# Designing a minibinder against a fumarate hydratase beta region

Our target was the class I fumarate hydratase beta region, also annotated as the L(+)-tartrate dehydratase beta subunit.

Target sequence: MSKEPIHLQIPLTRKANESLKTGDIVLISGVLFTARDAAHARMKTAIENDEPLPFQPEGQVVYFTGPAPARPGHALGPAGPTTASRMDPYSPLLIERGLKGMVGKGLRSEAVRSSMREHGCVYFGAVEGTAALLADCVKEAEIVAYEDLGAEAVRRLVVEDFPVVVVNDLHGGDLYREGRKRWRRPEDRGEGSAGTVSGDLR

The site combined a helical stretch, several loops and a strand near the N-terminal tail. Against it sat a minibinder of three helices and 72 residues.

Starting binder: MEYTEKERKLRERLVEKMAKSIRREIEEDESGEYKDITPEEIIELAEFIADQILEKFKKNGNLGLLNSILSQ

In silico complex, binder last:
Amino acid sequence: MSKEPIHLQIPLTRKANESLKTGDIVLISGVLFTARDAAHARMKTAIENDEPLPFQPEGQVVYFTGPAPARPGHALGPAGPTTASRMDPYSPLLIERGLKGMVGKGLRSEAVRSSMREHGCVYFGAVEGTAALLADCVKEAEIVAYEDLGAEAVRRLVVEDFPVVVVNDLHGGDLYREGRKRWRRPEDRGEGSAGTVSGDLR
Amino acid sequence: MEYTEKERKLRERLVEKMAKSIRREIEEDESGEYKDITPEEIIELAEFIADQILEKFKKNGNLGLLNSILSQ
């Protein structure tokens, strides 16, 4: 239905997220935090030890990336997405604390998808090969925690019109499953799994 | 949807990048949830995603942004 990209402003809310559907193209603006494997492991430890997190998760969006060094005159170096499933062991901990968005590439486990639906968090995919352009969407960048992790330090970014696609929505939509049923060969579609999975495929 | 020559080239590049990414993610997926997906299905998924992205960028006049994204 959407013929225009959806513009979202962080912080996100459950209500705003409920309007999103798998396949929607979204331009995200506002404050965005980076973290990947090592940073998430530290956040889990902080939670277990009742220690402060690098940021308050409520309404926030985490981008799974470890940026390359910035070039002179740029706030951030190339910052391509990291495989999101590596963060699956950690994501529910942040989601239950109010995280409302995650950006990465690839698949999420059922445990993560269930946690997203329960707490109102959406998973977005970044387009592969967009590292340099995504860095150009970053207006400010600051390390806020775990500086010793180098590229995996937690960074606070200010972004404008950061392009993503909704992979998992709050309605059971899954871009990978929805497309799979639609693009299967006709004989497969007719054998008992016709393209009635997602209301968007009528 | 009908594509111009420039759009078809963009689509082809996008499909290629998406297919490579999808293939790698499925190969690394430990859950086994998607283990039965075939190489043909990976291409078809990449085409589906690419068409959604291309159509939305085309309709909003942002093909230049998309081309810039894909030209790394």

On the target, the helical stretch ran from L175 to W183, the loops carried T83, G106 and L107, and the strand held I25. Every structure and binding effect here was computed, and would need experiments to confirm it. Each design mutated the running best and was compared with it.

## Helix 1 and the target's loops

We began with E25H+S68R. Binder E25 hydrogen-bonded to target T83 and rested against T83 and G106, while binder S68, in helix 3, had no steady partner. The predicted verdict on binding was no change, so we kept the starting design. In a shifted pose, H25 retained only target G106 and R68 grazed target L133. The T83 hydrogen bond seemed dispensable here.

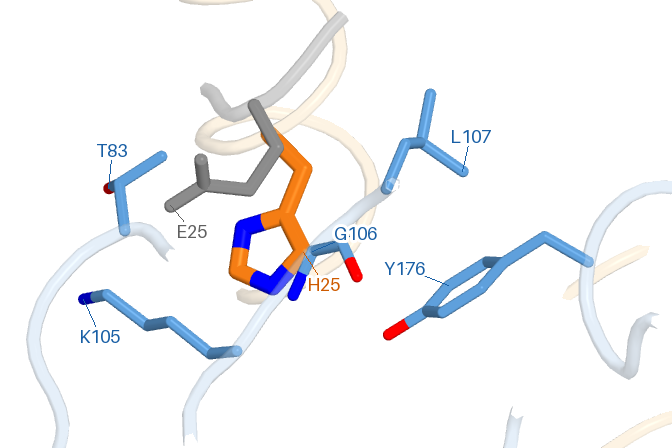
E25H near target T83, G106 and L107, with the old side chain gray, the new one orange and target residues blue. Throughout, dashed lines are the polar contacts of just the one model drawn; the text goes by what most predictions agree on, which may be fewer bonds.

E25R+S68D gave those two positions, one beside target T83 and the other without a partner, different charges. This was predicted to reduce affinity. No reliable pose emerged, though arginine may have sat badly near the positive target K105.

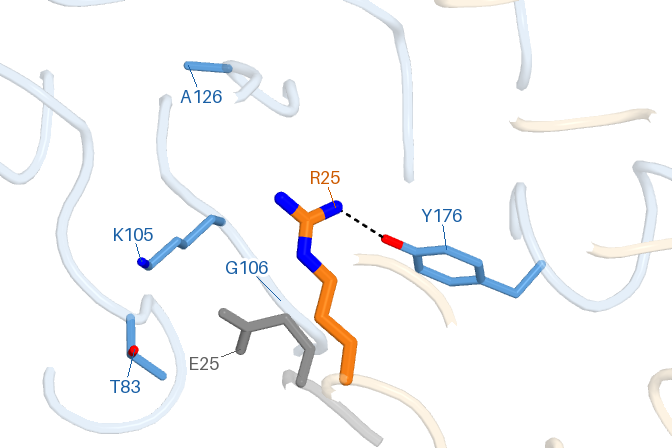
E25R with target T83, K105 and G106.

E25H+K56N paired the histidine with a change in helix 2, where binder K56 formed a salt bridge with target D24 and leaned on target I25. With these mutations, the binder was predicted to rank below the running best. Its placement was uncertain, but histidine had been tolerated before, so losing the lysine's charge pairing was the likelier cause.

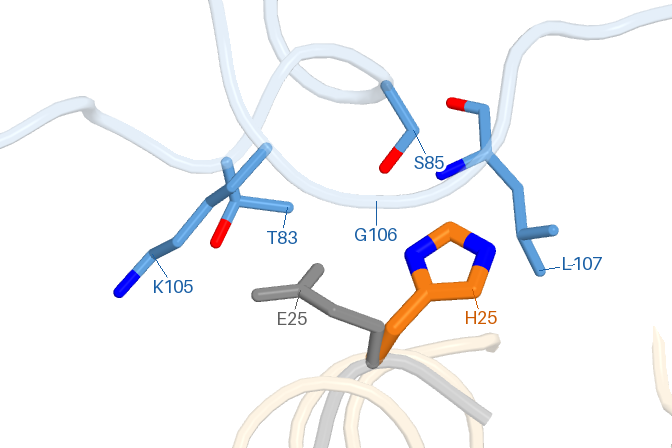
E25H laid onto the earlier pose, near target T83, G106 and L107.

E25D+L45M shortened the acid beside target T83 and replaced binder L45, which lay against target Y176 and W183. The pair made no difference to predicted binding and was not kept. D25 touched only target G106, and binder I69 lost target T130. M45 kept both aromatic neighbours, as a flexible, greasy stand-in for leucine might.

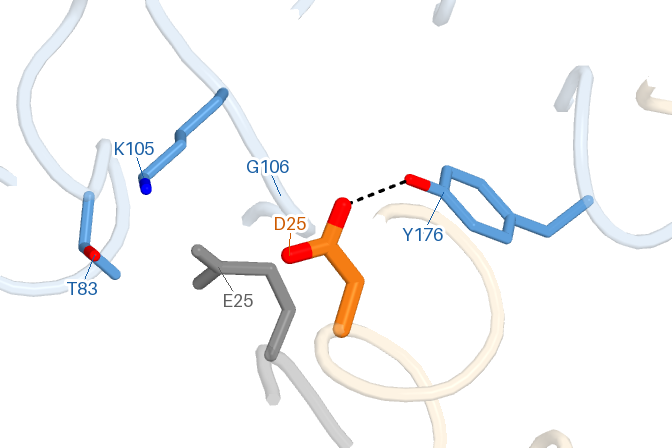
E25D with target T83, G106 and Y176.

## The face around target L175 and its flanks

In E33G+I49Y, binder loop residue E33 had been paired with target R113, and binder I49 had rested on target L175. The variant was predicted to bind less avidly than the running best. It gave no dependable pose; deleting a salt bridge or crowding L175 with a ring could each have been responsible.

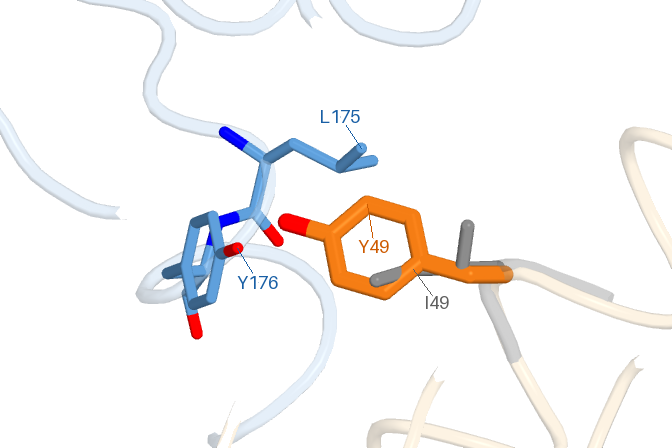
I49Y laid onto the earlier pose, beside target L175 and Y176.

S21T+D36E added one carbon at each position. Binder S21 contacted target E128, and binder D36 only brushed target R180. Predicted affinity stayed level, and the running best stood. That suited such conservative changes, although the pose was too uncertain to interpret.

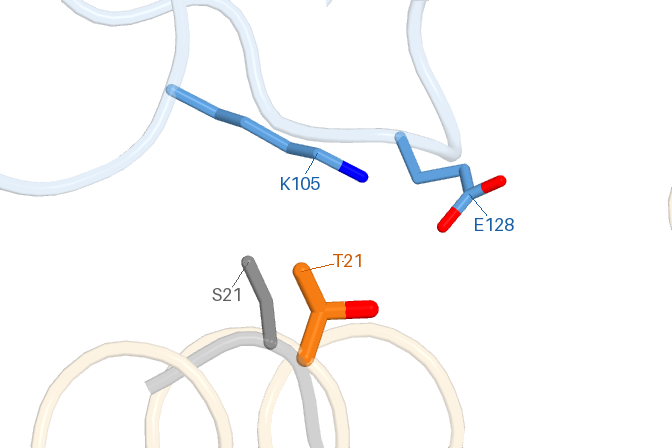
S21T near target K105 and E128.

K17Y+L45M changed binder K17, which skimmed target E128 and G129, along with the leucine on target Y176 and W183. The predicted verdict was weaker binding, with no trustworthy pose. Since methionine had been tolerated earlier, suspicion fell on the tyrosine, which removed a positive charge near an acid.

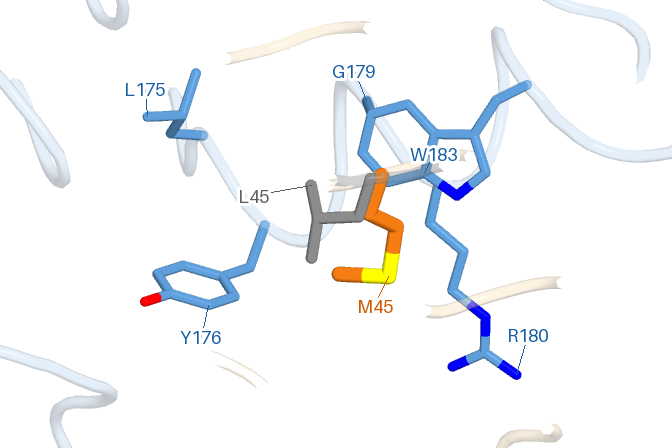
L45M laid onto the earlier pose, among target L175, Y176 and W183.

E41Q+L45Y neutralized binder E41, the salt-bridge partner of target R180, and put a ring where L45 met the target's two aromatics. The combination was predicted to lower affinity. The complex was poorly defined, so lost charge and excess bulk both remained possible explanations.

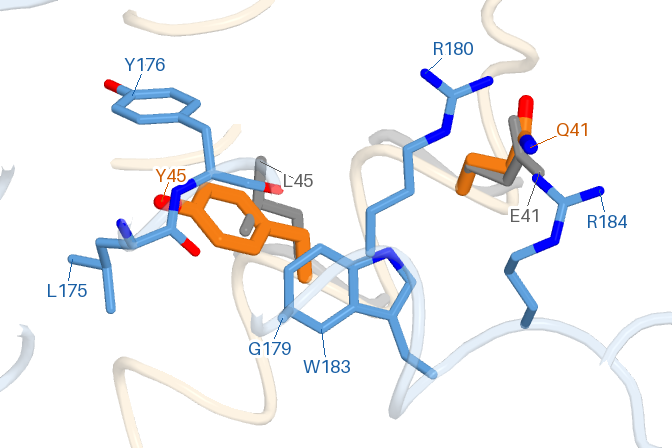
L45Y+E41Q laid onto the earlier pose, near target Y176, R180 and W183.

In Y34R+Q72Y, binder Y34 had lain against target L107 and R177 and hydrogen-bonded to D174 and R177. Binder Q72 had scarcely reached target L133. This variant was expected to rank below the running best. No clear pose resulted, but trading a well-connected ring for a positive charge beside target R177 plausibly hurt.

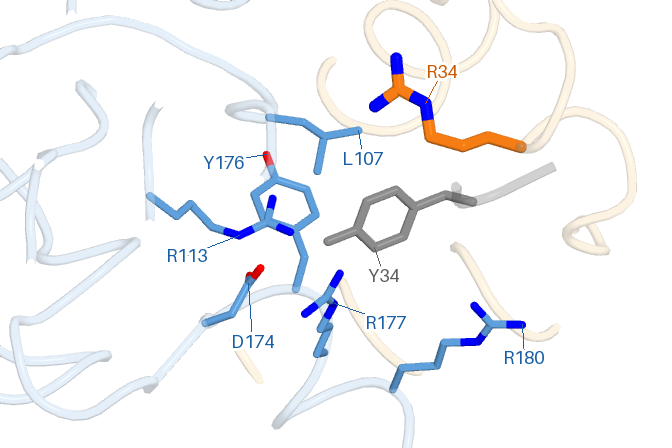
Y34R laid onto the earlier pose, near target L107, D174 and R177.

## The end of helix 2 and the target's N-terminus

N60I+S68R changed binder N60, which touched target E4 and P5, and the partnerless S68. The pair was predicted to improve binding greatly, and it became the running best. I60 now nestled against target K3, E4, P5 and I25, while R68 again just grazed target L133.

The pose shifted too. Binder E25 gained a hydrogen bond to the backbone of target L107, and binder E28 gained one to T83, while binder I22 lost target Y176. A branched hydrophobic side chain plausibly suited the proline and isoleucine surface. S68R had appeared in a neutral design, which pointed toward N60I, though neither was tested alone.

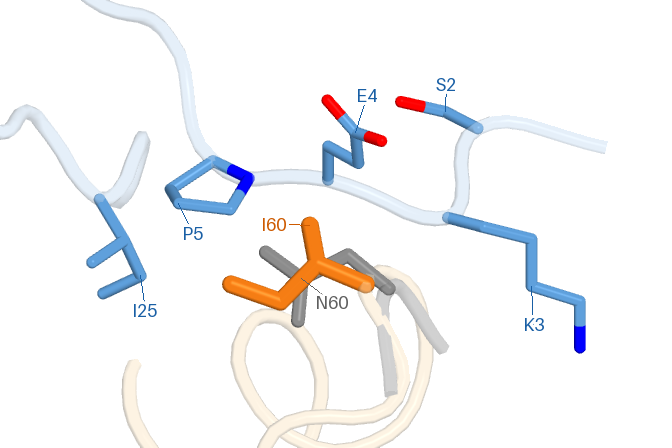
N60I with target K3, E4, P5 and I25, the old binder laid onto the new pose.

## Helices 1 to 3 across the site

With N60I+S68R carried forward, we came to R24Y+F48Q. Binder R24 paired with target E128 while sitting near the like-charged K105, and binder F48 covered target E178, G179 and R182. The variant was predicted to bind far less avidly. With no credible pose, I could only infer that the salt bridge, the ring or both had mattered.

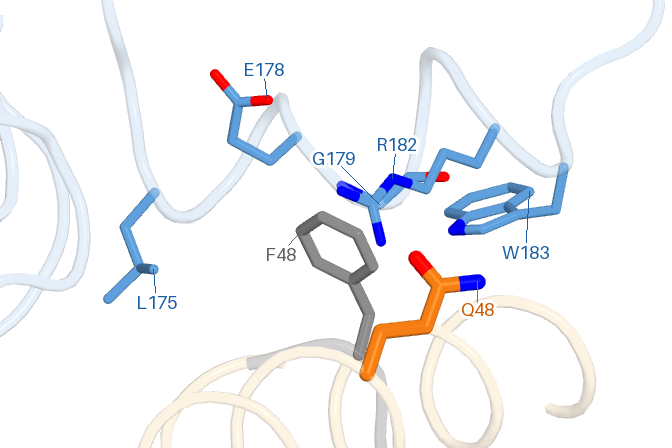
F48Q beside target E178, G179 and R182.

In E41Q+I49M, binder E41 had been bridging to target R184, and binder I49 had touched target L175 and Y176. Predicted affinity fell. Q41 hardly reached target R180 and R184, and M49 kept only L175. The pose moved, costing binder E25 its bond to the target L107 backbone and binder E28 its links to T83 and R86. Those scattered losses may together have explained the decline.

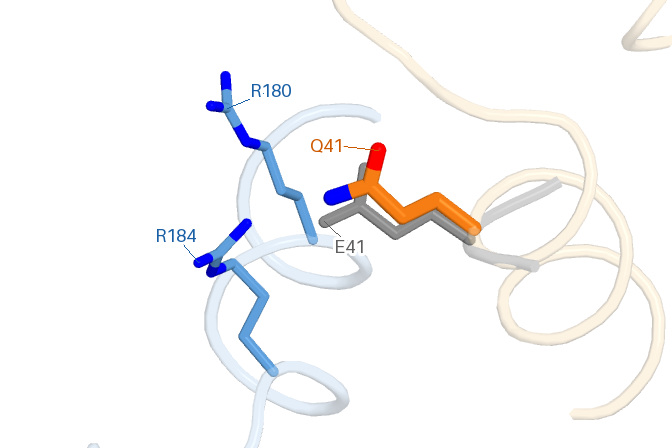
E41Q near target R180 and R184, the old binder laid onto the new pose.

E25R+E41G removed two binder acids, one bonded to the target L107 backbone and the other paired with target R184. The predicted verdict was much weaker binding. The pose was unreliable, but both acids had faced positive surroundings, and glycine may also have loosened helix 2.

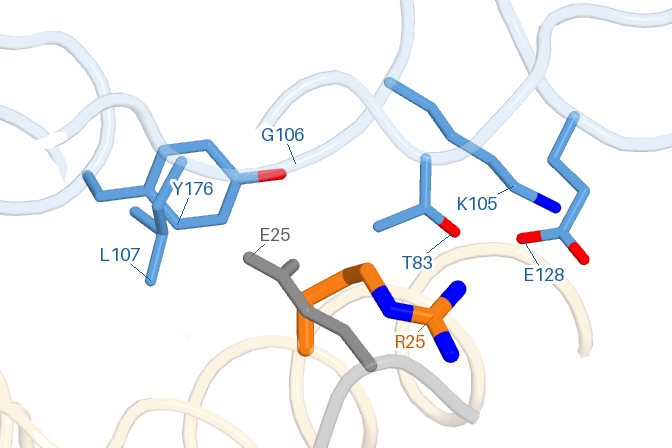
E25R near target K105, G106 and L107.

E25L+I69V replaced that same backbone-bonded glutamate and trimmed binder I69, which met target V127, L133 and P163. This was predicted to reduce affinity sharply. L25 still touched target T83 and G106 but could not make the hydrogen bond, and the shorter V69 lost P163. Either loss could have contributed.

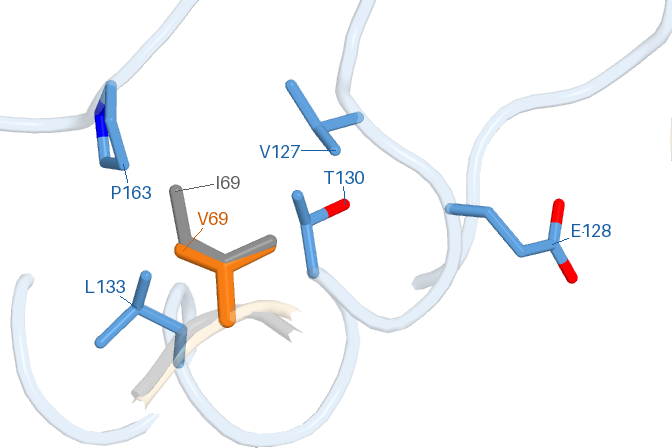
I69V with target V127, L133 and P163.

## The back half of helix 2 and the start of helix 3

F57Y+K59E changed binder F57, resting on target I25, and binder K59, which lightly touched target S2 and K3. With these mutations, the binder was predicted to rank above the running best, and it took over that role. Y57 stayed on I25, while E59 made a backbone-to-backbone hydrogen bond with K3. An acid may have been more welcome beside that lysine, though the two mutations were not separated.

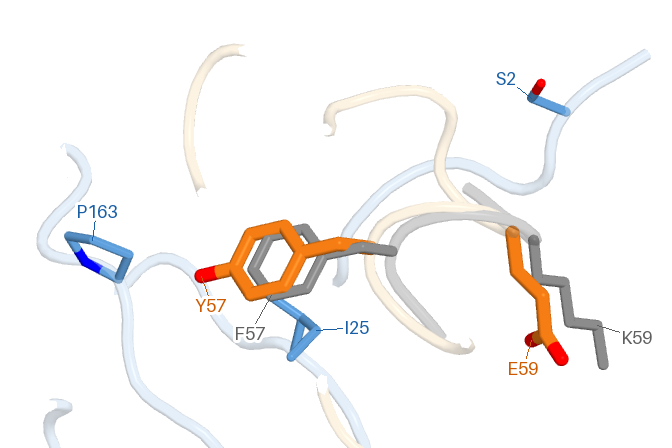
K59E+F57Y with target S2, I25 and P163.

On that design, F48Y+N62L added a hydroxyl to the ring over target E178, G179 and R182, and replaced binder N62, which had no stable contact. The pair was predicted to improve binding and was kept. Y48 held the same neighbours, and L62 settled onto target P5. Binder E59 gained a salt bridge to target K3 and binder L65 reached L133, although binder R24 lost its bridge to E128. Added hydrophobic burial was a plausible reason, but the tyrosine may have helped too.

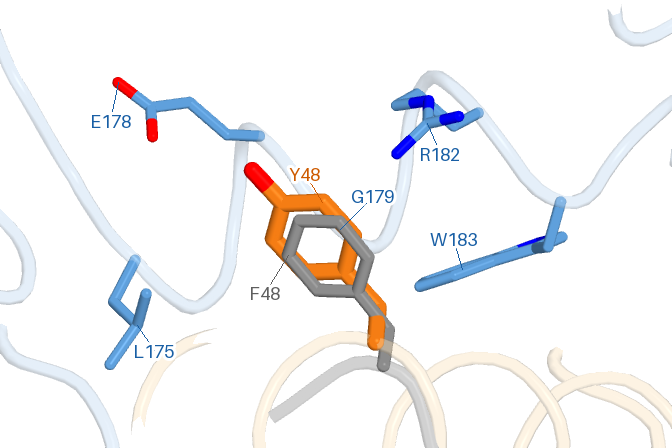
F48Y beside target E178, G179 and R182.

## What this target wants

That design was the overall best. It carried F48Y+F57Y+K59E+N60I+N62L+S68R and was predicted to bind far better than the start, with a confidently modelled interface.

Final binder: MEYTEKERKLRERLVEKMAKSIRREIEEDESGEYKDITPEEIIELAEYIADQILEKYKEIGLLGLLNRILSQ

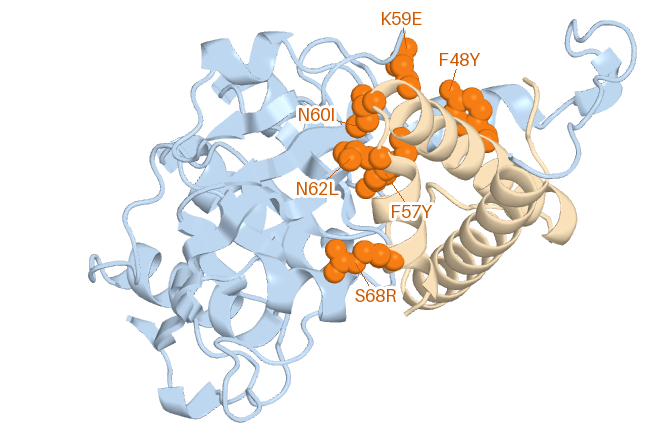
The whole final complex, with the target pale blue, the binder pale orange and the side chains that differ from the start as orange spheres.

Mutations always came in pairs, so each preference is an inference. The predictions favored hydrophobic side chains at binder positions 60 and 62 over target P5, an acid at 59 beside target K3, and lysine at 56 opposite target D24. They favored aromatic rings at binder positions 34, 48 and 57, over target L107, G179 and I25 respectively.

They also favored leucine or methionine at binder position 45 against target Y176 and W183, and isoleucine at 49 and 69 against target L175 and L133. Glutamate suited binder position 41 and, especially once it reached the target L107 backbone, position 25. Binder R68 ended up paired with target D136, though its own contribution was unclear.

The predictions argued against arginine at binder positions 25 or 34, tyrosine at 45 or 49, losing the ring at 48, and stripping away acids that faced the target's arginines.